# A nanobody at the surface of a STAS domain

Target, a STAS domain-containing protein from Vibrionaceae: MSEALSLQQLTNGHYCLSGELDRDTVPAFWSRRADWLPSDKQVVLDLSSLKRVDSAGMAMLLHLQQELNDRQQILMLSNTPSQLSVLLQLSNVESLFTDESASVDGE

Starting binder, a nanobody of 116 residues: QLQLVESGGGLVQAGGSMRLSCAASGSISGYVLGWHRQAPGKQRELVAAINSRVTVYDDSVKGRFTISRDNTKNTVYLQMNSLKVEDTAVYYCARQRVFVDSGYYWGQGTQVTVSS

Predicted complex (target, then binder):
């Protein structure tokens, strides 16, 4: 019952989000954000331990980005699961991570 | 493979100013960009970072340093004012890596030495 979605600090500025990031877990987890929001200037959020993500989970990550930006902090995602990448593409919200406009001329 | 080349480092007297530049071989648009520094015997630390919405600074440089970028030139800058001896370090340019790996692409670094 507890720990359906959890955030663990790995090192300074690096965090791991584990469990299910979806419509069933997001409301409670987000409501408690005062307890878990990182204070680091740059936050790297590792998503490799997510078991499930849906559109509610994606929305939470976008709100997290907004909240951190409003506090003069920057969010970076790592090890993004394919389900989230698909959702971001379908929603045209690739700003959390993006390779658009990338010109890889290789020099 | 993205290449980042820093320039603009050197020797400067305390209280002086210096501008670092970092030319990227590919697009910087839409990515988190940053400057980090490493003093002898210390770990590399964040100096400043920028994304499409905000800039962030380590507390030790806030008000003295300004990160900026020119997406059309694929270049990121660090304007350093009111330099202190404590700012002496190798400064590294960084661009966010996305997918698979976390972290940054790194440049080779440029030495900044502040003399009293």
């Amino acid at each position: 019952m507890s720990e359906a979605l959890s955030l663990q600090q790995l090192t300074n500025g690096h965090y791991c989000l584990s469990g299910e990031l979806d419509r069933d877990t997001v409301p409670a987890f987000w409501s408690r954000r005062a307890d878990w929001l990182p204070s680091d200037k740059q936050v790297v959020l590792d998503l490799s331990s997510l078991k499930r993500v849906d559109s509610a989970g994606m929305a939470m990550l976008l709100h997290l980005q907004q909240e951190l930006n409003d506090r003069q902090q920057i969010l970076m995602l790592s090890n993004t699961p394919s389900q989230l990448s698909v959702l971001l593409q379908l929603s045209n919200v690739e700003s959390l991570f993006t390779d658009e406009s990338a010109s890889v001329d290789g020099e | 493979q993205l290449q980042l080349v820093e320039s603009g480092g050197g020797l400067v007297q305390a209280g002086g100013s210096m501008r670092l530049s970092c030319a990227a071989s590919g697009s910087i648009s839409g990515y988190v960009l940053g400057w980090h520094r490493q003093a002898p015997g210390k770990q590399r630390e964040l100096v400043a970072a920028i994304n499409s919405r905000v800039t962030v600074y380590d507390d030790s440089v806030k008000g003295r340093f300004t990160i900026s970028r020119d997406n059309t030139k694929n270049t990121v800058y660090l304007q350093m004012n009111s330099l202190k001896v404590e700012d002496t370090a190798v400064y590294y340019c960084a661009r966010q890596r996305v997918f698979v790996d976390s972290g940054y692409y790194w440049g080779q670094g440029t030495q900044v030495t502040v003399s009293s």

The site covers the target strand from I74 to S78, with nearby helices and loops. At the start, the binder's CDR2 loop gathers around target I74, CDR1 meets target I74, M76 and T98, and CDR3 reaches target Q42, M76, S78 and F97. Numbering is sequential along each chain, with no antibody scheme.

Every structure and binding effect here is computed, not measured. Each variant is built on the working design, meaning the best so far, and compared with it. Edits are always in the binder.

## CDR1 and CDR3

Would you expect G26Y, in CDR1, to loosen the binder's predicted hold on the target?

Prediction: Yes, it loosens. Binder G26 has no stable contact with the target, and the tyrosine variant cannot be placed reliably. Glycine may allow a loop shape that tyrosine resists, but the contacts offer no explanation.

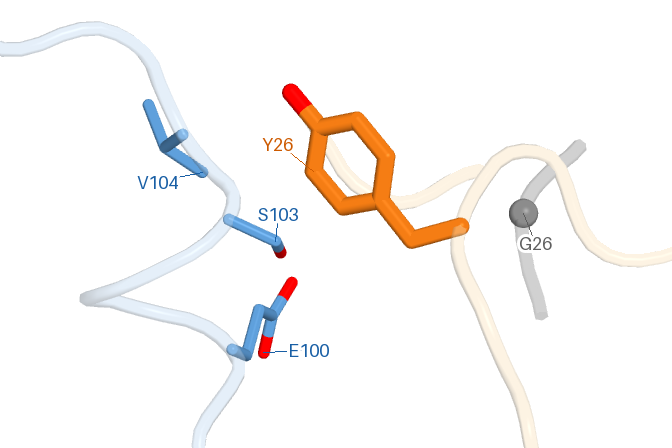
G26Y near target E100, S103 and V104, with the old side chain in gray, the new in orange and target residues in blue. Only one of the repeated predictions is pictured each time, with dashes for its possible hydrogen bonds; the discussion ignores those that don't recur across predictions.

How does Y104T, in CDR3, alter the modelled interaction?

Prediction: It leaves the interaction about the same. The tyrosine hydrogen-bonds to target Q42 and rests against Q42 and M76. Threonine keeps neither contact, and the binder shifts, which suggests the ring is dispensable. The edit is not kept.

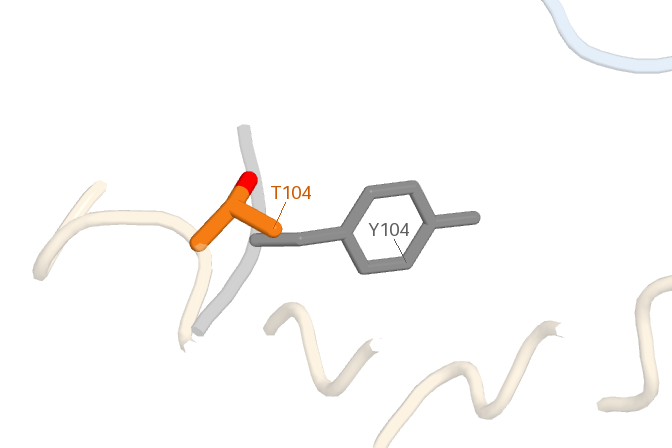
Y104T, with the old binder laid onto the new pose and no target residue close enough to draw.

In your opinion, does V98A, in CDR3, push the predicted affinity up or down?

Prediction: Up. Valine leans on target F97, whereas alanine has no lasting contact, and the pose changes. Losing a contact does not explain a gain, though a smaller side chain may let CDR3 settle more comfortably. V98A enters the working design.

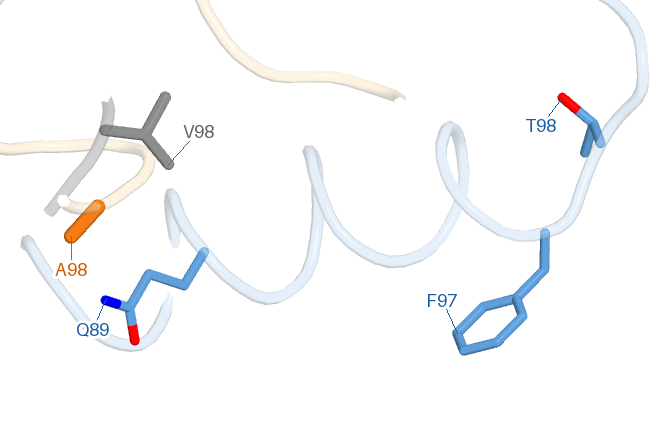
V98A with target Q89, F97 and T98.

## CDR2 and its neighbours

Would you expect V56Y, in CDR2, to weaken the computed grip?

Prediction: Yes, greatly. Valine fits against target K41, Q72, Q73 and I74, while tyrosine leaves the binder without a dependable pose. A likely reading is that this spot has too little room for an aromatic ring.

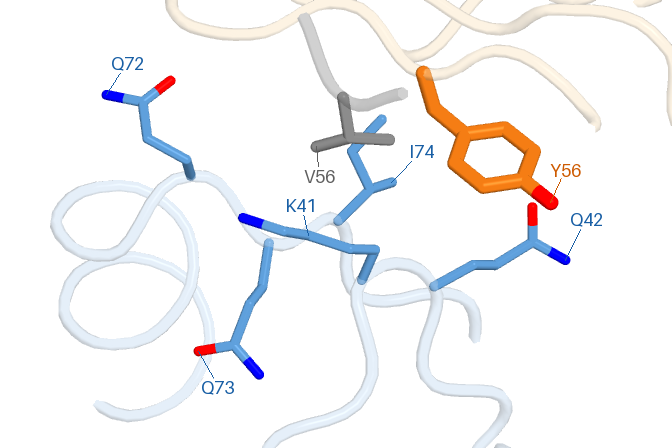
V56Y with target K41, Q42, Q72, Q73 and I74.

How do V56A and Y57H in CDR2, together with F99L in CDR3, alter the predicted interaction?

Prediction: They leave it essentially unaltered. Binder A56 retains target K41 and I74 but loses Q72 and Q73. Either residue at binder position 57 only grazes target K41. As the pose shifts, binder position 99 trades target N92 for E94, and binder V100 gains target T80. Losses and gains may cancel, and the edits are set aside.

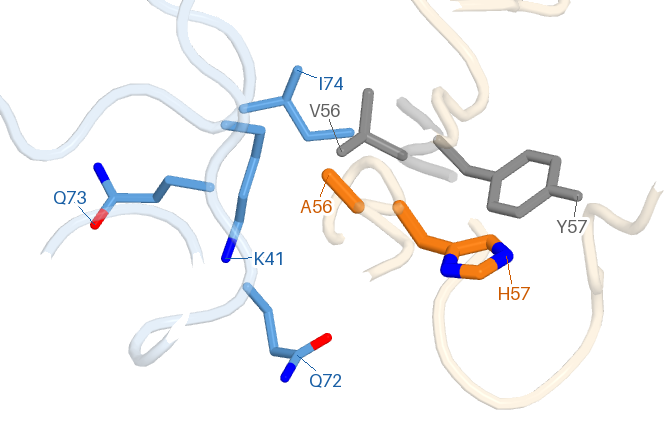
V56A and Y57H with target K41, Q72, Q73 and I74.

Which way do you think S52L, in CDR2, moves the modelled affinity?

Prediction: Down. Serine just brushes target V104, while leucine lies against target T98 and D99. The binder moves, bringing its A98 and F99 to target L77 but taking its Y104 off target M76. The added bulk may force a poorer overall fit despite the new contacts.

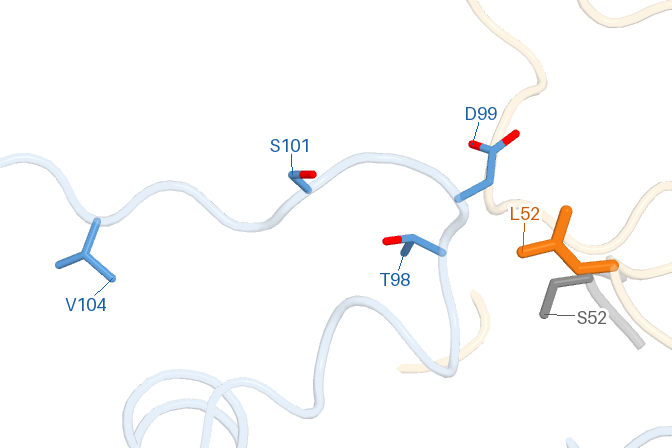
S52L with target T98, D99, S101 and V104.

Would you expect R53K in CDR2, with Q96W and Y104N in CDR3, to loosen the predicted hold?

Prediction: Yes, by a wide margin. In the working design, binder R53 touches target N69 and forms a salt bridge with target D70. Binder Q96 and Y104 both meet target M76, and the tyrosine hydrogen-bonds to target Q42. The variant's placement is too uncertain to read. Crowding by tryptophan is plausible, but this combination isolates no cause.

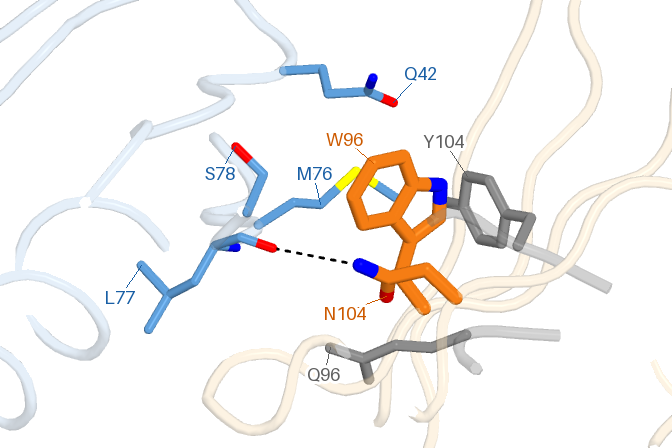
Q96W and Y104N with target Q42, M76, L77 and S78.

What does V56N do to the computed interaction?

Prediction: The interaction is diminished. Asparagine hydrogen-bonds to the backbone of target K41 and Q72, but of valine's packing it retains only target K41. The shift also brings binder framework residue L46 against target Q42. The polar bonds apparently do not repay the loss of nonpolar contact with target I74, which even alanine preserves.

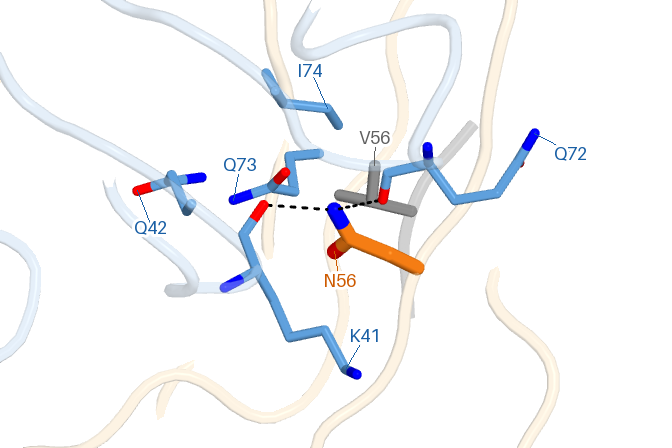
V56N with target K41, Q42, Q72, Q73 and I74.

In your view, do R53Y and V54F in CDR2, with Y104N in CDR3, raise or lower the predicted affinity?

Prediction: Neither, it seems. Binder Y53 gives up target N69 and the D70 salt bridge, and binder N104 gives up target Q42 and M76. Binder F54 keeps target N69 and I74 and takes over target Q72 and Q73 from binder V56. Other contacts come and go as the pose changes, so the effects may offset one another. The working design stays as it is.

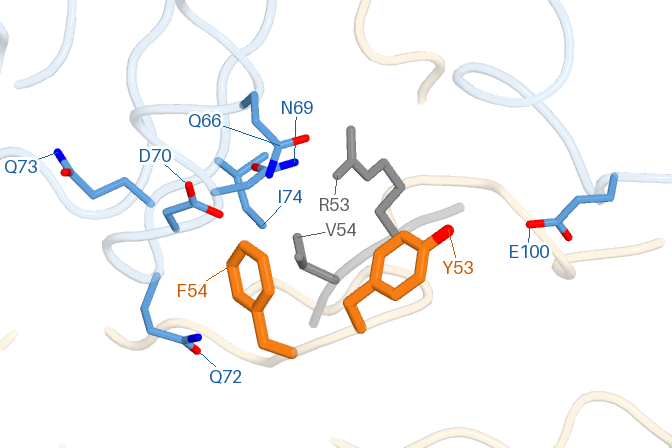
V54F and R53Y with target Q66, N69, D70, Q72, Q73, I74 and E100.

## Contacts across the CDR loops

Would you expect S102T, in CDR3, to loosen the modelled hold?

Prediction: Yes, it loosens. Serine sits against target V44 and S78, and its backbone hydrogen-bonds to that of target L77. Threonine loses all of this in a shifted pose. Its extra methyl group may prevent a close approach to the strand.

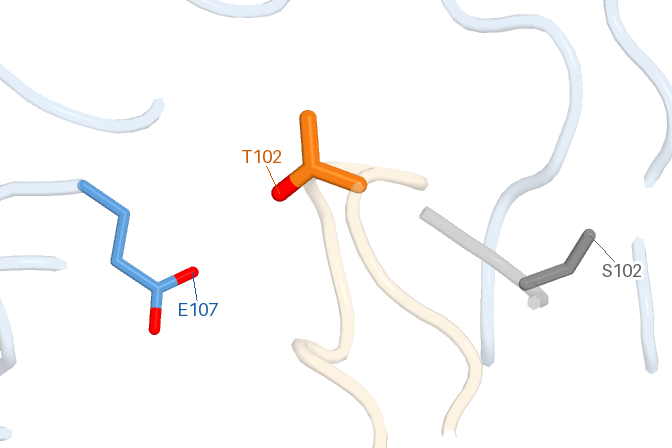
S102T with target E107, the old binder laid onto the new pose.

How does S29L, in CDR1, change the predicted interaction?

Prediction: It weakens the interaction. Serine skims target L96 and S101, while leucine finds no consistent partner. The repositioned binder gains contacts with target Q42 and L77, but its V56 leaves target Q72. The contacts give no clear reason for the decline.

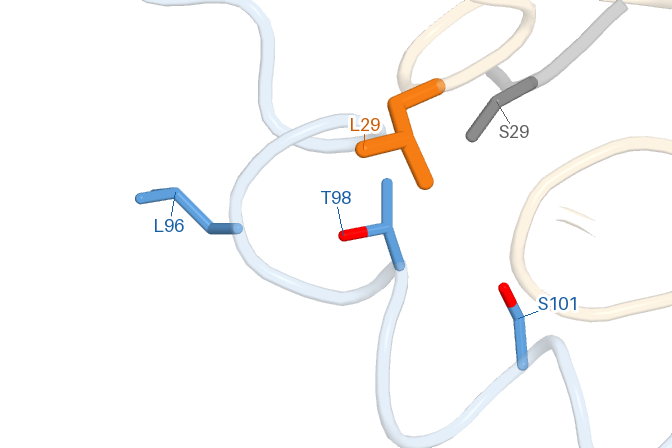
S29L with target L96, T98 and S101.

Would you say S52T, in CDR2, pushes the computed affinity up or down?

Prediction: Down. A faint touch on target V104 becomes a faint touch on target T98, and the shifted binder adds contacts with target Q42, Q72 and L77. These changes do not account for the loss. Since leucine also fares worse, binder position 52 may prefer a very small side chain.

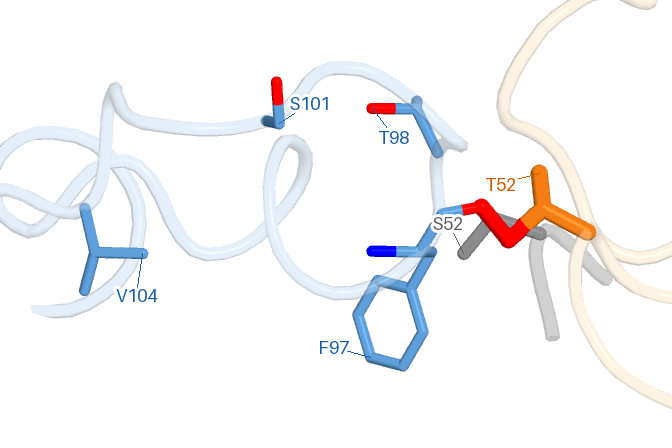
S52T with target F97, T98, S101 and V104.

## The target's strand and flanking helices

Would you expect S29N in CDR1, with F99Y and V100Y in CDR3, to loosen the predicted hold?

Prediction: No, they tighten it. Binder N29 loses serine's glancing contacts, and binder position 99 moves from target N92 to Q89, adding a hydrogen bond. Where binder V100 meets target S85, L88 and Q89, the new tyrosine lies among target L62, Q65, L77, L88 and N92. It hydrogen-bonds to target Q65 and pairs backbones with target L77.

Tyrosine seems suited to this pocket, offering a ring to the leucines and a hydroxyl to the glutamine, though no single edit can take the credit. All three join the working design.

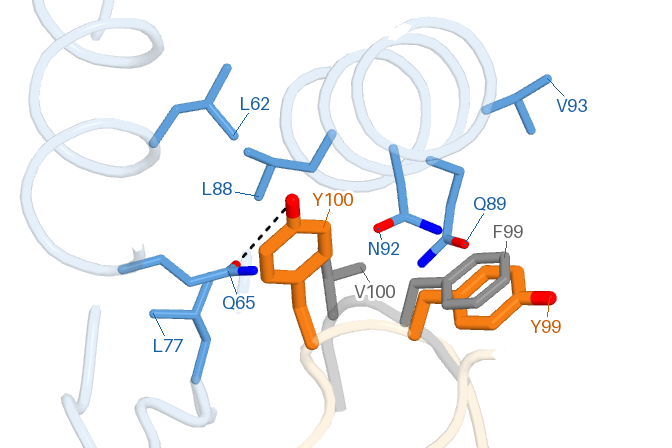
V100Y and F99Y with target L62, Q65, L77, L88, Q89, N92 and V93.

How does Y100R alter the modelled interaction?

Prediction: The interaction is sharply diminished. Arginine keeps none of tyrosine's pocket contacts and makes only a backbone hydrogen bond with target T80. The pose shifts, and binder S102 loses its backbone pairing with target L77. A new salt bridge from binder R69 to target D99 does not compensate. A charged side chain probably suits the leucine-lined pocket poorly.

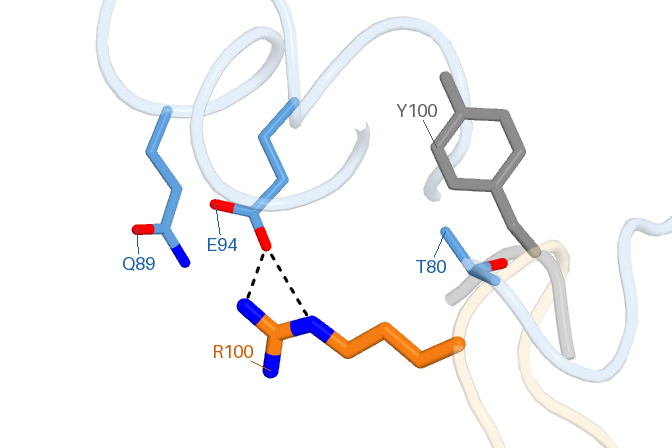
Y100R with target T80, Q89 and E94, the old binder laid onto the new pose.

In your opinion, does Y104N on its own send the predicted affinity up or down?

Prediction: Up. Asparagine releases target Q42 and M76, and the binder resettles. Binder Q96 meets target M76, binder R97 forms a salt bridge with target E94, and binder A98 pairs backbones with target L77, while binder Y100 leaves target Q65 and L77. The benefit probably comes from this rearrangement and may depend on the surrounding loop, since Y104T is neutral in the starting design. Y104N is carried forward.

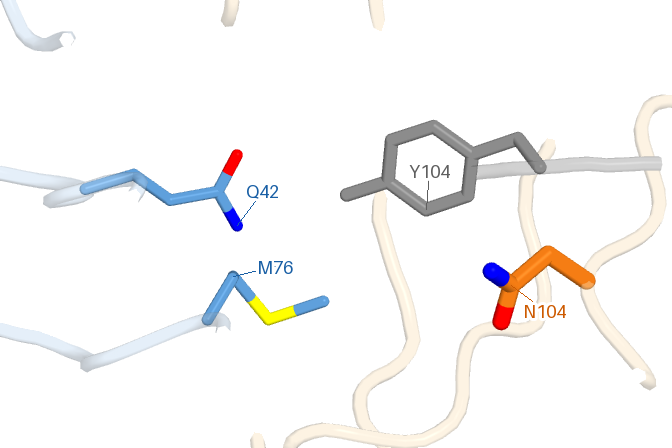
Y104N with target Q42 and M76.

Would you expect V32L, in CDR1, to weaken the computed grip?

Prediction: Yes, severely. Leucine touches target I74 and M76 just as valine does, but the binder is displaced. Its L46, N51 and R53 lose target Q42, I74 and N69 respectively, although its A98 gains target F97. The longer side chain may act as a wedge between closely fitted surfaces.

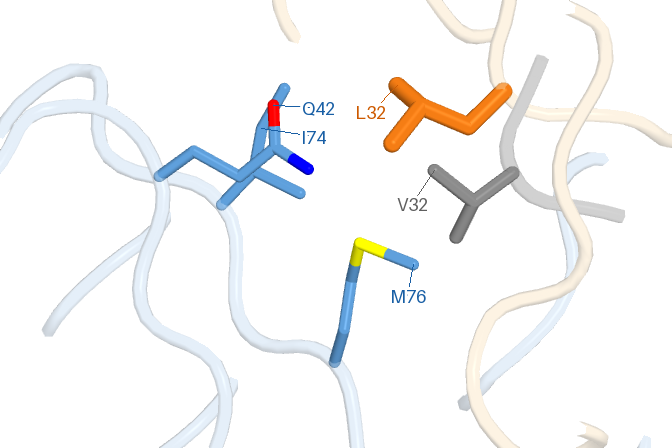
V32L with target Q42, I74 and M76.

What does A98P, in CDR3, do to the predicted interaction?

Prediction: It diminishes the interaction. Both residues make a backbone hydrogen bond with target L77, so the contacts leave the result unexplained. Proline's ring restricts the backbone and may strain the loop beside the strand.

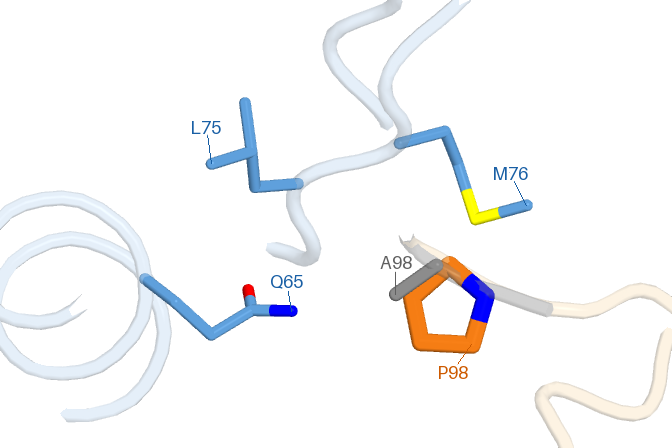
A98P with target Q65, L75 and M76.

## The whole interface

The best design of the series carries S29N, V98A, F99Y, V100Y and Y104N. It is predicted to bind far better than the start, and its interface is modelled with confidence.

Its sequence: QLQLVESGGGLVQAGGSMRLSCAASGSINGYVLGWHRQAPGKQRELVAAINSRVTVYDDSVKGRFTISRDNTKNTVYLQMNSLKVEDTAVYYCARQRAYYDSGNYWGQGTQVTVSS

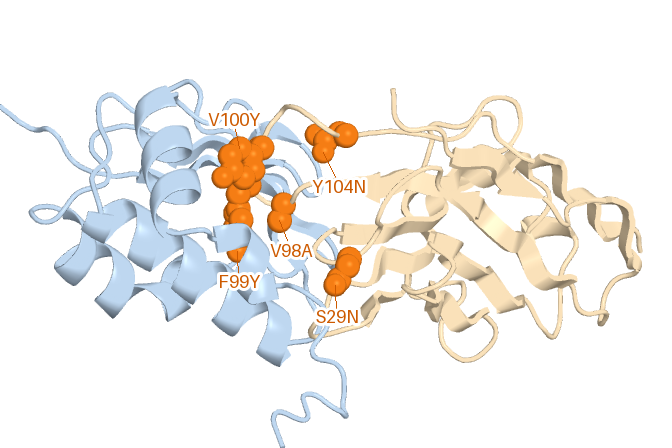
The whole final complex, with the target in pale blue, the binder in pale orange and side chains that differ from the start as orange spheres.

The predictions favor a CDR3 that pairs its backbone with the target strand and presents tyrosines to the helices. In the final model, it is binder Y99 that occupies the pocket of target L62, Q65, L77, L88 and V93, while binder Y100 covers target S85, L88, Q89 and E94. Binder A98 bonds to the backbone of target L77, binder R97 pairs with target E94, and binder D101 bonds to the backbone of target N79 and T80. In this loop, alanine is preferred at position 98, serine at 102 and asparagine at 104.

Around target I74 and M76, the models favor compact nonpolar side chains, especially binder V32 and V56, supported by binder N51, V54 and Q96. Serine is preferred at binder position 52, where it hydrogen-bonds to the backbone of target F97.

The predictions argue against extra bulk at binder positions 32, 52, 56 and 102, and against tyrosine at 26, leucine at 29, asparagine at 56, proline at 98 and arginine at 100. They favor small side chains where the two proteins approach closely, and aromatic ones where the target's helices leave room.